Mutating a nanobody against a Spirochaetales nucleotidyltransferase

The target is a nucleotidyltransferase from Spirochaetales, or possibly one domain of it. The site combines helical residues (Lys83, Phe86, Glu87, Ser90, Ala91, Ala98, Ile100, Ala101, Glu102), strand residues (Gln26, Ile28, Val49) and loop residues (Phe92, Pro93, Gly104, Arg106).

Target sequence: MAREYVNQRILSAAATKIRARYDSAQIILFGSTARGTDIPGSDIDLCVVIENPSERLLDISRVLRKDLHPILSGPLDLLVYDKNTFEDRSAFPLTMEAEIAEQGVRL

Starting nanobody: QVQLVESGGGLVQAGDSLRLSCAASGRLFSRPLLGWFRQAPGKERERVASIFVILGSTDYADSVKGRFTISRDNAKRTLYLQMNTLKPEDTAVYYCAARKSKDDYYWGQGTQVTVSS

Here is the predicted structure of the unmutated complex.
């Protein structure tokens, strides 16, 4: 079965997989899919926010990309933040974090 | 025009509850951080409660923890402050706020809360 767009079932499965490893994770869909302007071949843009992570964020990102690979049918753009950094950076206008906080969709 | 409009203030007795409301324009209601501040006579304006909208995380001043609750109604574009077990020390003008940048806010005109002993 070919999939041209991200759908609710895939997004729900991705969120479930992330929370299985990081149960307090907040997961935010952003980019064209969150705006409803995605086209076939668009990236799936996910922002994962973890309160007080016990691991390096790059290691968390690596593990999550591996977990999500069999679930997602398209390219993945994954951002991983600790909560305080995400909140602090969102206070500055025109940052990616501010845009995600204003326009994202929590899964 | 961009607006935050508070309502629900008044004169109450110690121990009473009040619910403050803040009607916000869509532009201001979409800001990542919304909150309530208060200013008592002769004092600096202080943060009472805030909500970081996309994460749903709330933060409260120590003096109000357990007594006050911040909440939102997205359909009505309204921010609330439920104030329980009010004390004379809570007497202040209460302001609705939306963060503009790091140390800068859009402010409402304020609503007076007076708690008598």
């Amino acid at each position: 079965m070919a999939r041209e767009y991200v759908n609710q079932r895939i997004l729900s499965a991705a969120a479930t997989k992330i929370r299985a490893r990081y149960d307090s994770a907040q997961i935010i869909l952003f980019g064209s899919t969150a705006r409803g302007t995605d086209i076939p071949g668009s990236d799936i843009d996910l922002c994962v926010v973890i309160e007080n992570p016990s691991e390096r964020l790059l290691d968390i990102s690596r593990v999550l990309r591996k977990d999500l690979h069999p679930i997602l049918s398209g390219p993945l753009d994954l951002l991983v933040y600790d909560k305080n950094t995400f909140e602090d950076r969102s206070a500055f206008p025109l940052t990616m974090e501010a845009e995600i906080a204003e326009q994202g969709v929590r899964l | 025009q961009v607006q935050l409009v508070e309502s629900g203030g008044g004169l109450v007795q110690a121990g009473d509850s009040l619910r403050l409301s803040c009607a916000a324009s869509g532009r201001l209601f979409s800001r990542p951080l919304l909150g309530w501040f208060r200013q008592a006579p002769g004092k600096e304006r202080e943060r009472v409660a805030s909500i970081f909208v996309i994460l749903g995380s709330t933060d409260y001043a120590d003096s109000v923890k357990g007594r006050f609750t911040i909440s939102r109604d997205n359909a009505k574009r309204t921010l609330y402050l439920q104030m329980n077990t009010l004390k004379p020390e809570d007497t202040a003008v209460y302001y609705c706020a939306a963060r503009k940048s790091k140390d800068d806010y859009y402010w409402g005109q304020g609503t007076q809360v007076t708690v008598s002993s």

All structures and rankings here come from prediction, and none has been checked by experiment. Residues are numbered sequentially along each chain, without an antibody numbering scheme. Each design is compared with the parent sequence, meaning the best one so far, and mutations are always in the nanobody.

What happens when Phe52→Trp is made in CDR2 of the starting nanobody?

Result: The design ranks far worse. Phe52 rests against target Phe86, Glu87, Ser90 and Ala101, whereas the tryptophan version cannot be placed reliably on the target. The larger indole probably does not fit the space.

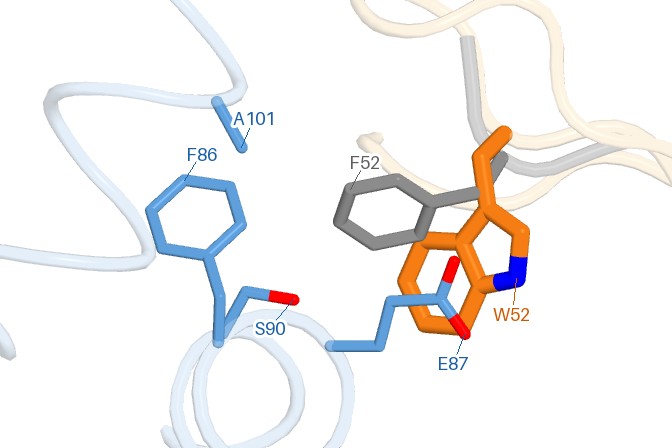
Phe52→Trp overlaid on the parent pose, with the old side chain gray, the new one orange, and target Phe86, Glu87, Ser90 and Ala101 blue. In every panel, a dashed line is a polar contact in that particular model; the text counts only contacts that most of the models share.

How does Lys102→Pro in CDR3 fare?

Result: Predicted affinity increases. Lysine makes a backbone-to-backbone hydrogen bond with target Ala91 and lies against Phe92. Proline gives up the bond but packs against both residues. Its rigid, nonpolar ring may suit this patch and steady the loop. The parent sequence now carries Pro102.

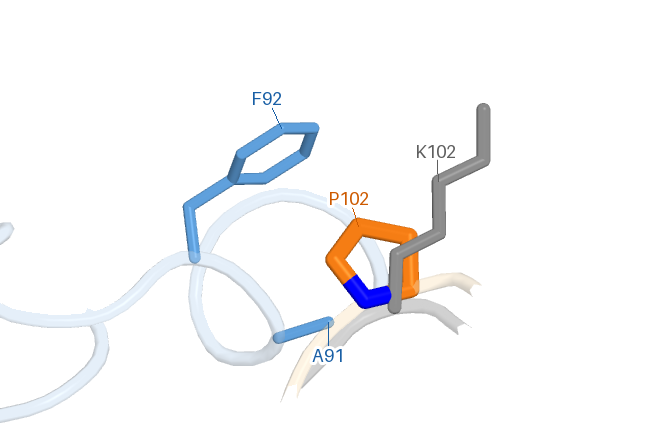
Lys102→Pro with target Ala91 and Phe92.

What does Leu55→Gln do in CDR2?

Result: The calculation strongly disfavors it. Leucine contacts target Gln26, Val49 and Glu87, and its backbone hydrogen-bonds to Arg106. With glutamine, no dependable binding mode emerges, perhaps because a polar amide is poorly suited to lying against valine.

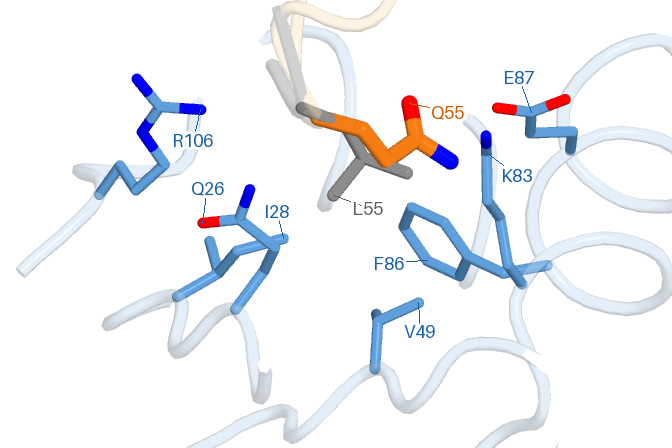
Leu55→Gln on the parent pose, near target Gln26, Val49, Glu87 and Arg106.

How does Ser57→Gly, also in CDR2, compare with the parent sequence?

Result: It ranks much worse. Serine hydrogen-bonds to target Glu87, while the glycine design has no trustworthy docked position. Losing the hydroxyl and loosening the backbone could both contribute.

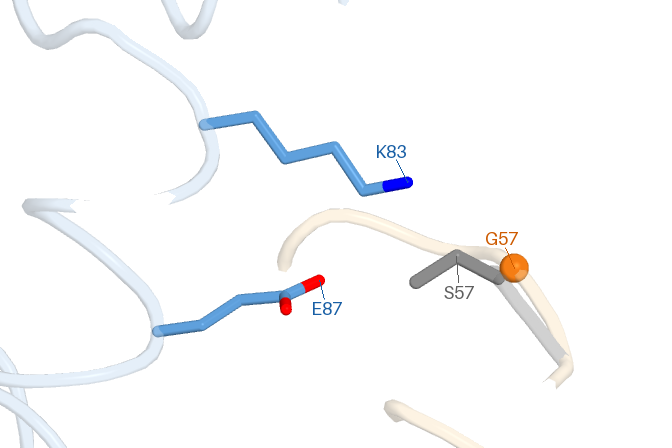
Ser57→Gly on the parent pose, near target Lys83 and Glu87.

What is the effect of Phe52→Tyr?

Result: Predicted affinity decreases sharply, and the placement becomes uncertain. Tyrosine adds only a hydroxyl, which suggests that the space bounded by target Phe86, Glu87, Ser90 and Ala101 has little tolerance for extra size or polarity.

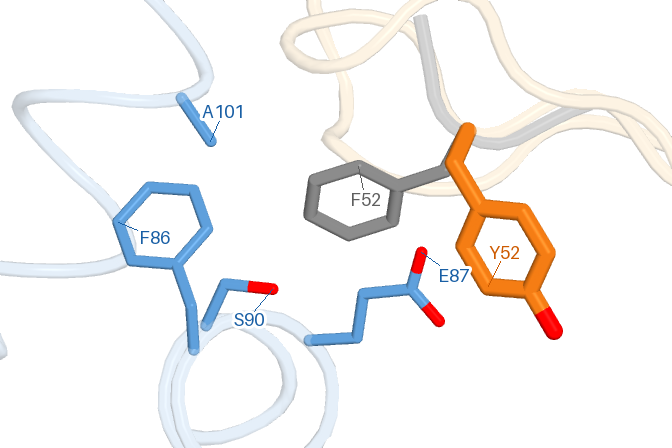
Phe52→Tyr on the parent pose, among target Phe86, Glu87, Ser90 and Ala101.

How does Phe52→Trp fare with Pro102 present in the nanobody?

Result: It ranks far worse here too. The phenylalanine's packing again gives way to an unresolved binding mode, so the CDR3 mutation does not compensate.

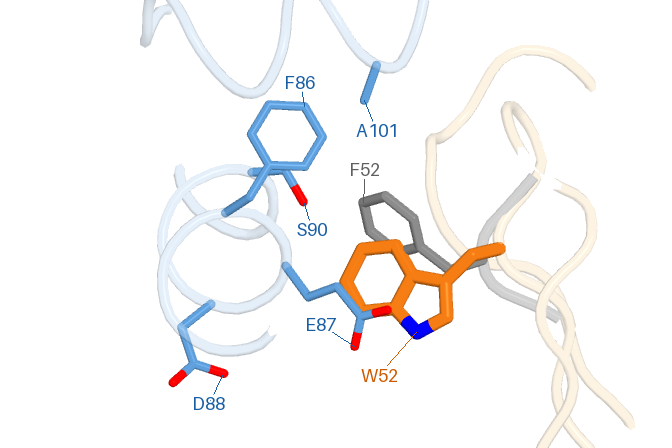
Phe52→Trp on the parent pose, near target Phe86, Glu87, Asp88, Ser90 and Ala101.

What follows from Ser57→Tyr?

Result: The mutation is predicted to destabilize the complex severely. Serine's hydrogen bond to target Glu87 is not replaced by any reliable arrangement. Tyrosine also has a hydroxyl, but probably holds it too far out on a bulky ring.

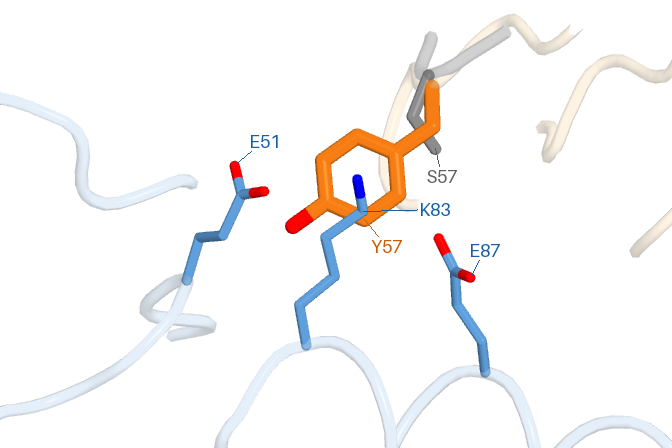
Ser57→Tyr on the parent pose, near target Glu51, Lys83 and Glu87.

How does the calculation treat Arg31→Asn in CDR1?

Result: It is heavily disfavored. In the parent sequence, Arg31 forms a salt bridge with target Glu102. Asparagine makes no consistent contact with the target, presumably because it has neither the reach nor the positive charge.

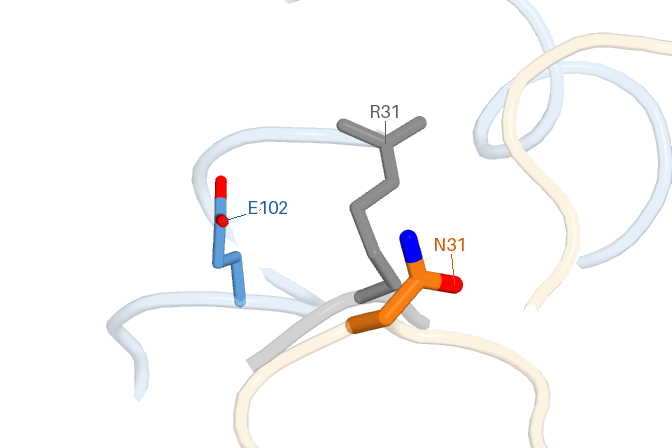
Arg31→Asn with target Glu102.

What happens with Leu55→Glu?

Result: The design ranks far worse and has no convincing placement. Leucine's position beside target Val49 and Glu87 would put a carboxylate near both a hydrophobic group and another acid. Together with the glutamine result, this suggests a need for a nonpolar side chain.

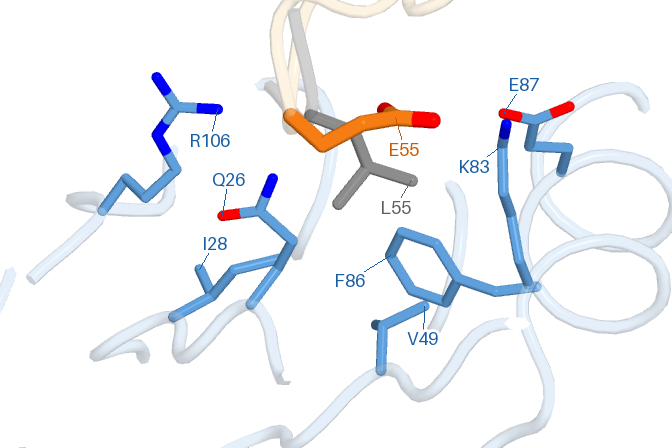
Leu55→Glu on the parent pose, near target Gln26, Val49, Glu87 and Arg106.

What does Ser57→Glu do?

Result: Predicted affinity decreases steeply, leaving the binding mode undetermined. Serine can donate a hydrogen bond to target Glu87, whereas glutamate would be expected to repel it. All three replacements suggest that a small hydroxyl side chain suits this position.

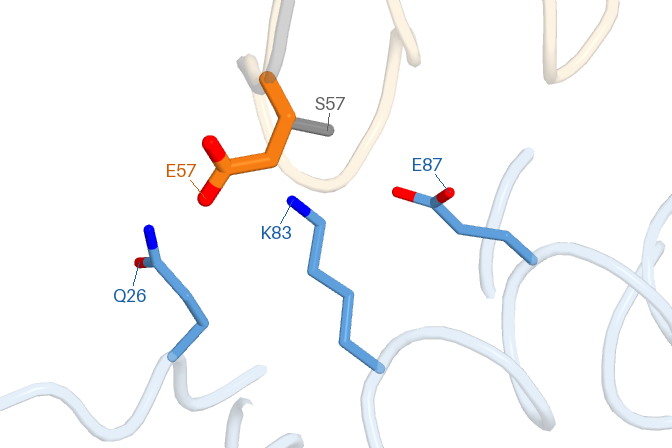
Ser57→Glu on the parent pose, near target Gln26, Lys83 and Glu87.

How does Pro32→Leu in CDR1 fare?

Result: The calculation strongly disfavors it. Proline sits against target Ser90, Ala101 and Glu102, but the leucine design cannot be positioned with confidence. A larger, purely nonpolar group may be a poor match for these partly polar surroundings.

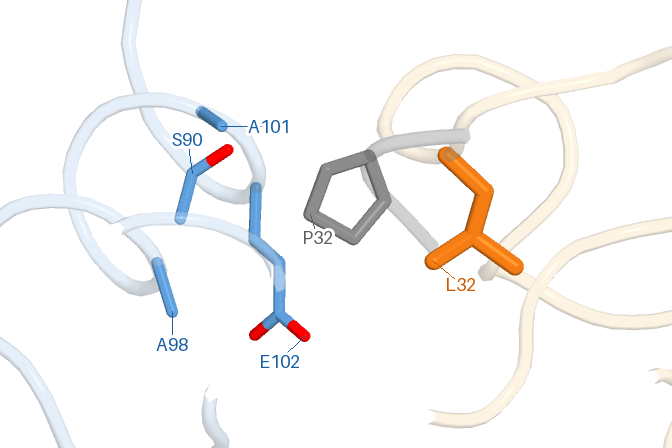
Pro32→Leu with target Ser90, Ala98, Ala101 and Glu102.

What is the effect of Arg99→Lys in CDR3?

Result: It ranks much worse. Arginine lies against target Ala91, and with lysine the docking becomes unreliable. Since the charge is retained, the flat guanidinium group may matter, although this contact alone does not explain so large a drop.

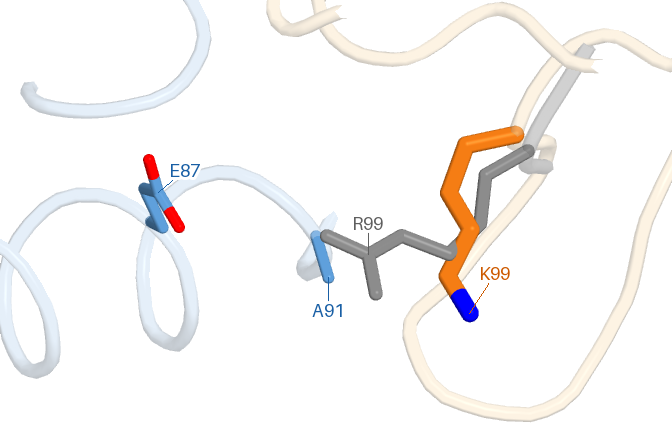
Arg99→Lys on the parent pose, near target Glu87 and Ala91.

What follows from Gly56→Glu in CDR2?

Result: The mutation is predicted to stabilize the complex. Glycine only grazes target Arg106, while glutamate packs against it and forms a salt bridge, the likely source of the gain. Nearby, the nanobody's Leu55 gains a backbone hydrogen bond to target Gln26, and Ser57 switches its hydrogen bond from target Glu87 to Lys83. Glu56 joins Pro102 in the parent sequence.

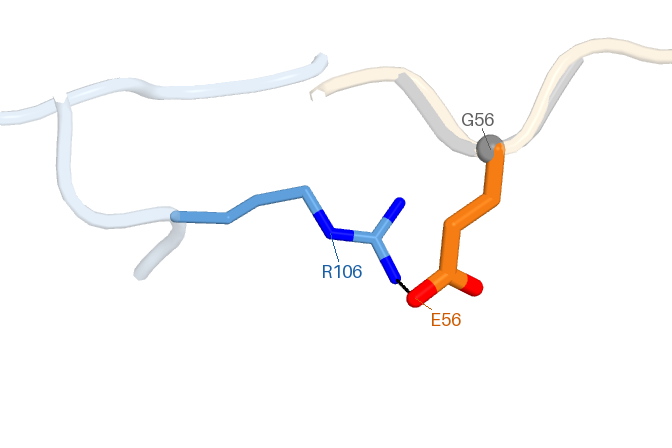
Gly56→Glu with target Arg106.

How does the calculation treat Pro32→Asn?

Result: It is favored. Asparagine keeps proline's packing against target Ala101 and Glu102, and adds hydrogen bonds to Glu102 and the backbone of Ser90. The amide appears to satisfy polar groups that leucine cannot. Elsewhere, the nanobody's Ser57 regains its bond to target Glu87, while Arg99 loses one to the Glu87 backbone. Asn32 is carried forward with Glu56 and Pro102.

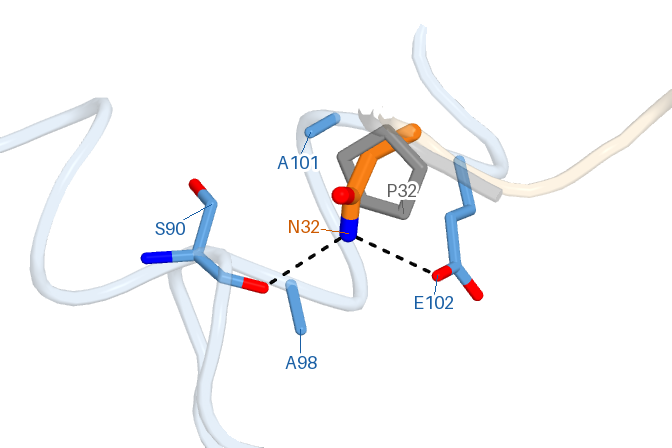
Pro32→Asn with target Ser90, Ala98, Ala101 and Glu102.

What happens with Arg31→His?

Result: The design ranks worse. In this parent sequence, arginine only brushes target Glu102, and histidine does the same, so contacts do not explain the decline. As with asparagine, the loss of a full positive charge near the acid may matter.

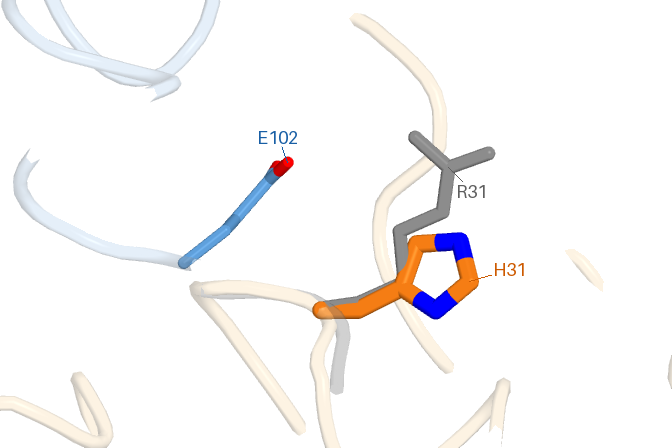
Arg31→His with target Glu102.

What does Pro102→Leu do in CDR3?

Result: Predicted affinity decreases greatly. Leucine still packs against target Ala91 and Phe92, but other contacts shift. The nanobody's Asn32 loses its packing and hydrogen bond with target Glu102, and Ser57 loses its bond to Glu87, although Arg99 recovers its bond to the Glu87 backbone. Proline's compact, rigid shape may help keep the whole interface aligned.

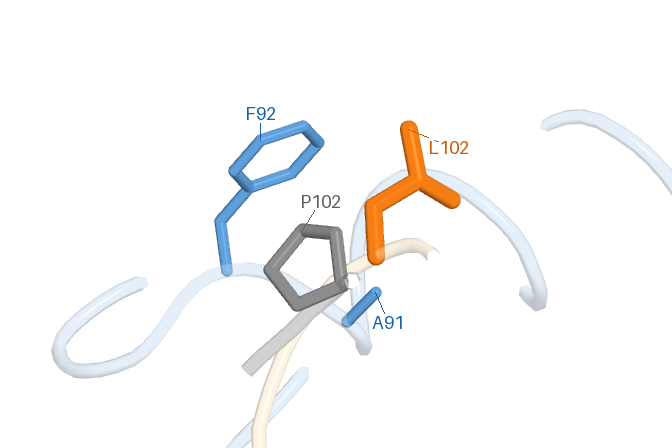
Pro102→Leu with target Ala91 and Phe92.

How does Ile54→Arg in CDR2 fare?

Result: It is predicted to destabilize the complex severely. Isoleucine nestles against target Ile28 and Ala101, whereas the arginine design finds no credible position. A long, charged side chain is probably hard to accommodate on this hydrophobic patch.

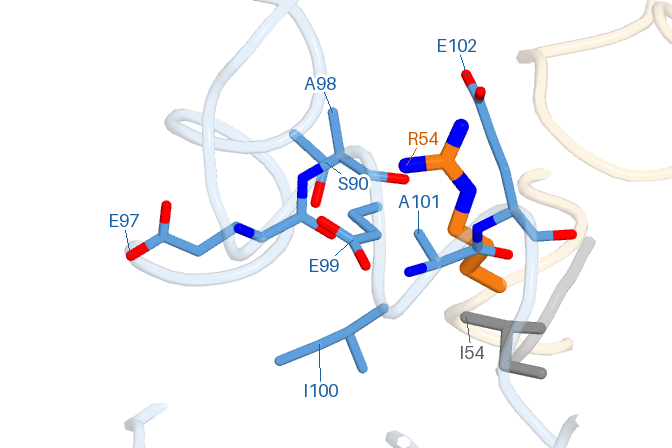
Ile54→Arg on the parent pose, near target Glu97, Ile100, Ala101 and Glu102.

What is the effect of Ile54→Trp?

Result: It ranks far worse, with no reliable placement to replace isoleucine's fit against target Ile28 and Ala101. Tryptophan is largely hydrophobic, so size and shape appear to matter here as well.

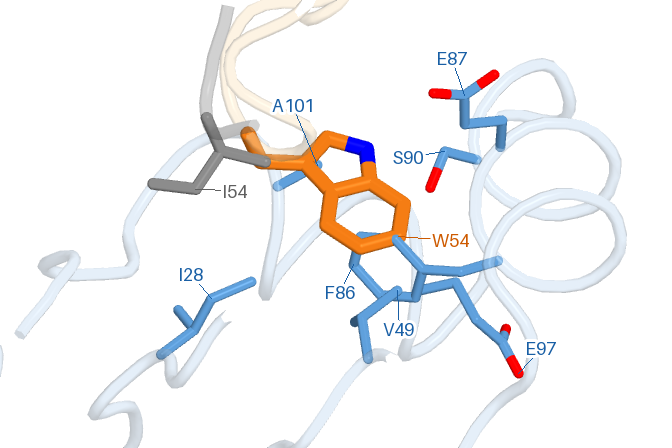
Ile54→Trp on the parent pose, near target Ile28, Val49, Phe86 and Ala101.

The best design overall combines Pro32→Asn, Gly56→Glu and Lys102→Pro. It ranks far better than the starting nanobody, and its interface is predicted with confidence.

Final sequence: QVQLVESGGGLVQAGDSLRLSCAASGRLFSRNLLGWFRQAPGKERERVASIFVILESTDYADSVKGRFTISRDNAKRTLYLQMNTLKPEDTAVYYCAARKSPDDYYWGQGTQVTVSS

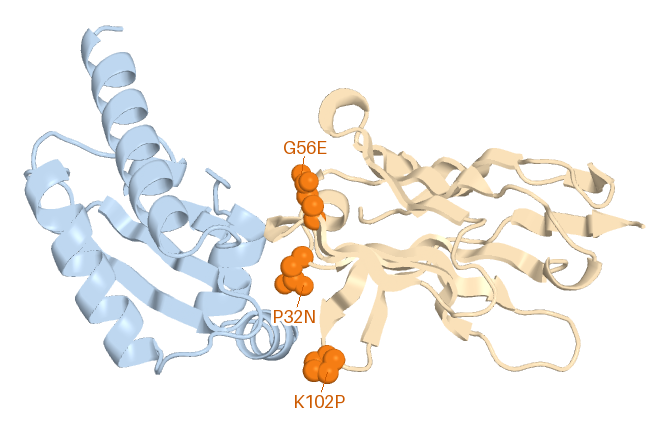
The final complex, with the target pale blue, the nanobody pale orange, and side chains that differ from the start shown as orange spheres.

The predictions favor a closely fitted hydrophobic core in CDR2: Phe52 against target Phe86, Glu87, Ser90 and Ala101, Ile54 against Ile28 and Ala101, and Leu55 against Gln26 and Val49. In CDR3, they favor Arg99 beside target Ala91 and a compact Pro102 against Ala91 and Phe92, with the nanobody's Ser101 resting on target Pro93.

Around this core, they favor polar side chains matched to their partners: an acid at nanobody position 56 for target Arg106, a small hydroxyl at 57 for Lys83 and Glu87, an amide at 32 for Glu102 and the Ser90 backbone, and arginine at 31 near Glu102.

The nanobody changes to avoid, by these predictions, are larger rings at 52, bulk or positive charge at 54, polar side chains at 55, glycine or larger residues at 57, leucine at 32 or 102, and shorter replacements for the arginines at 31 and 99.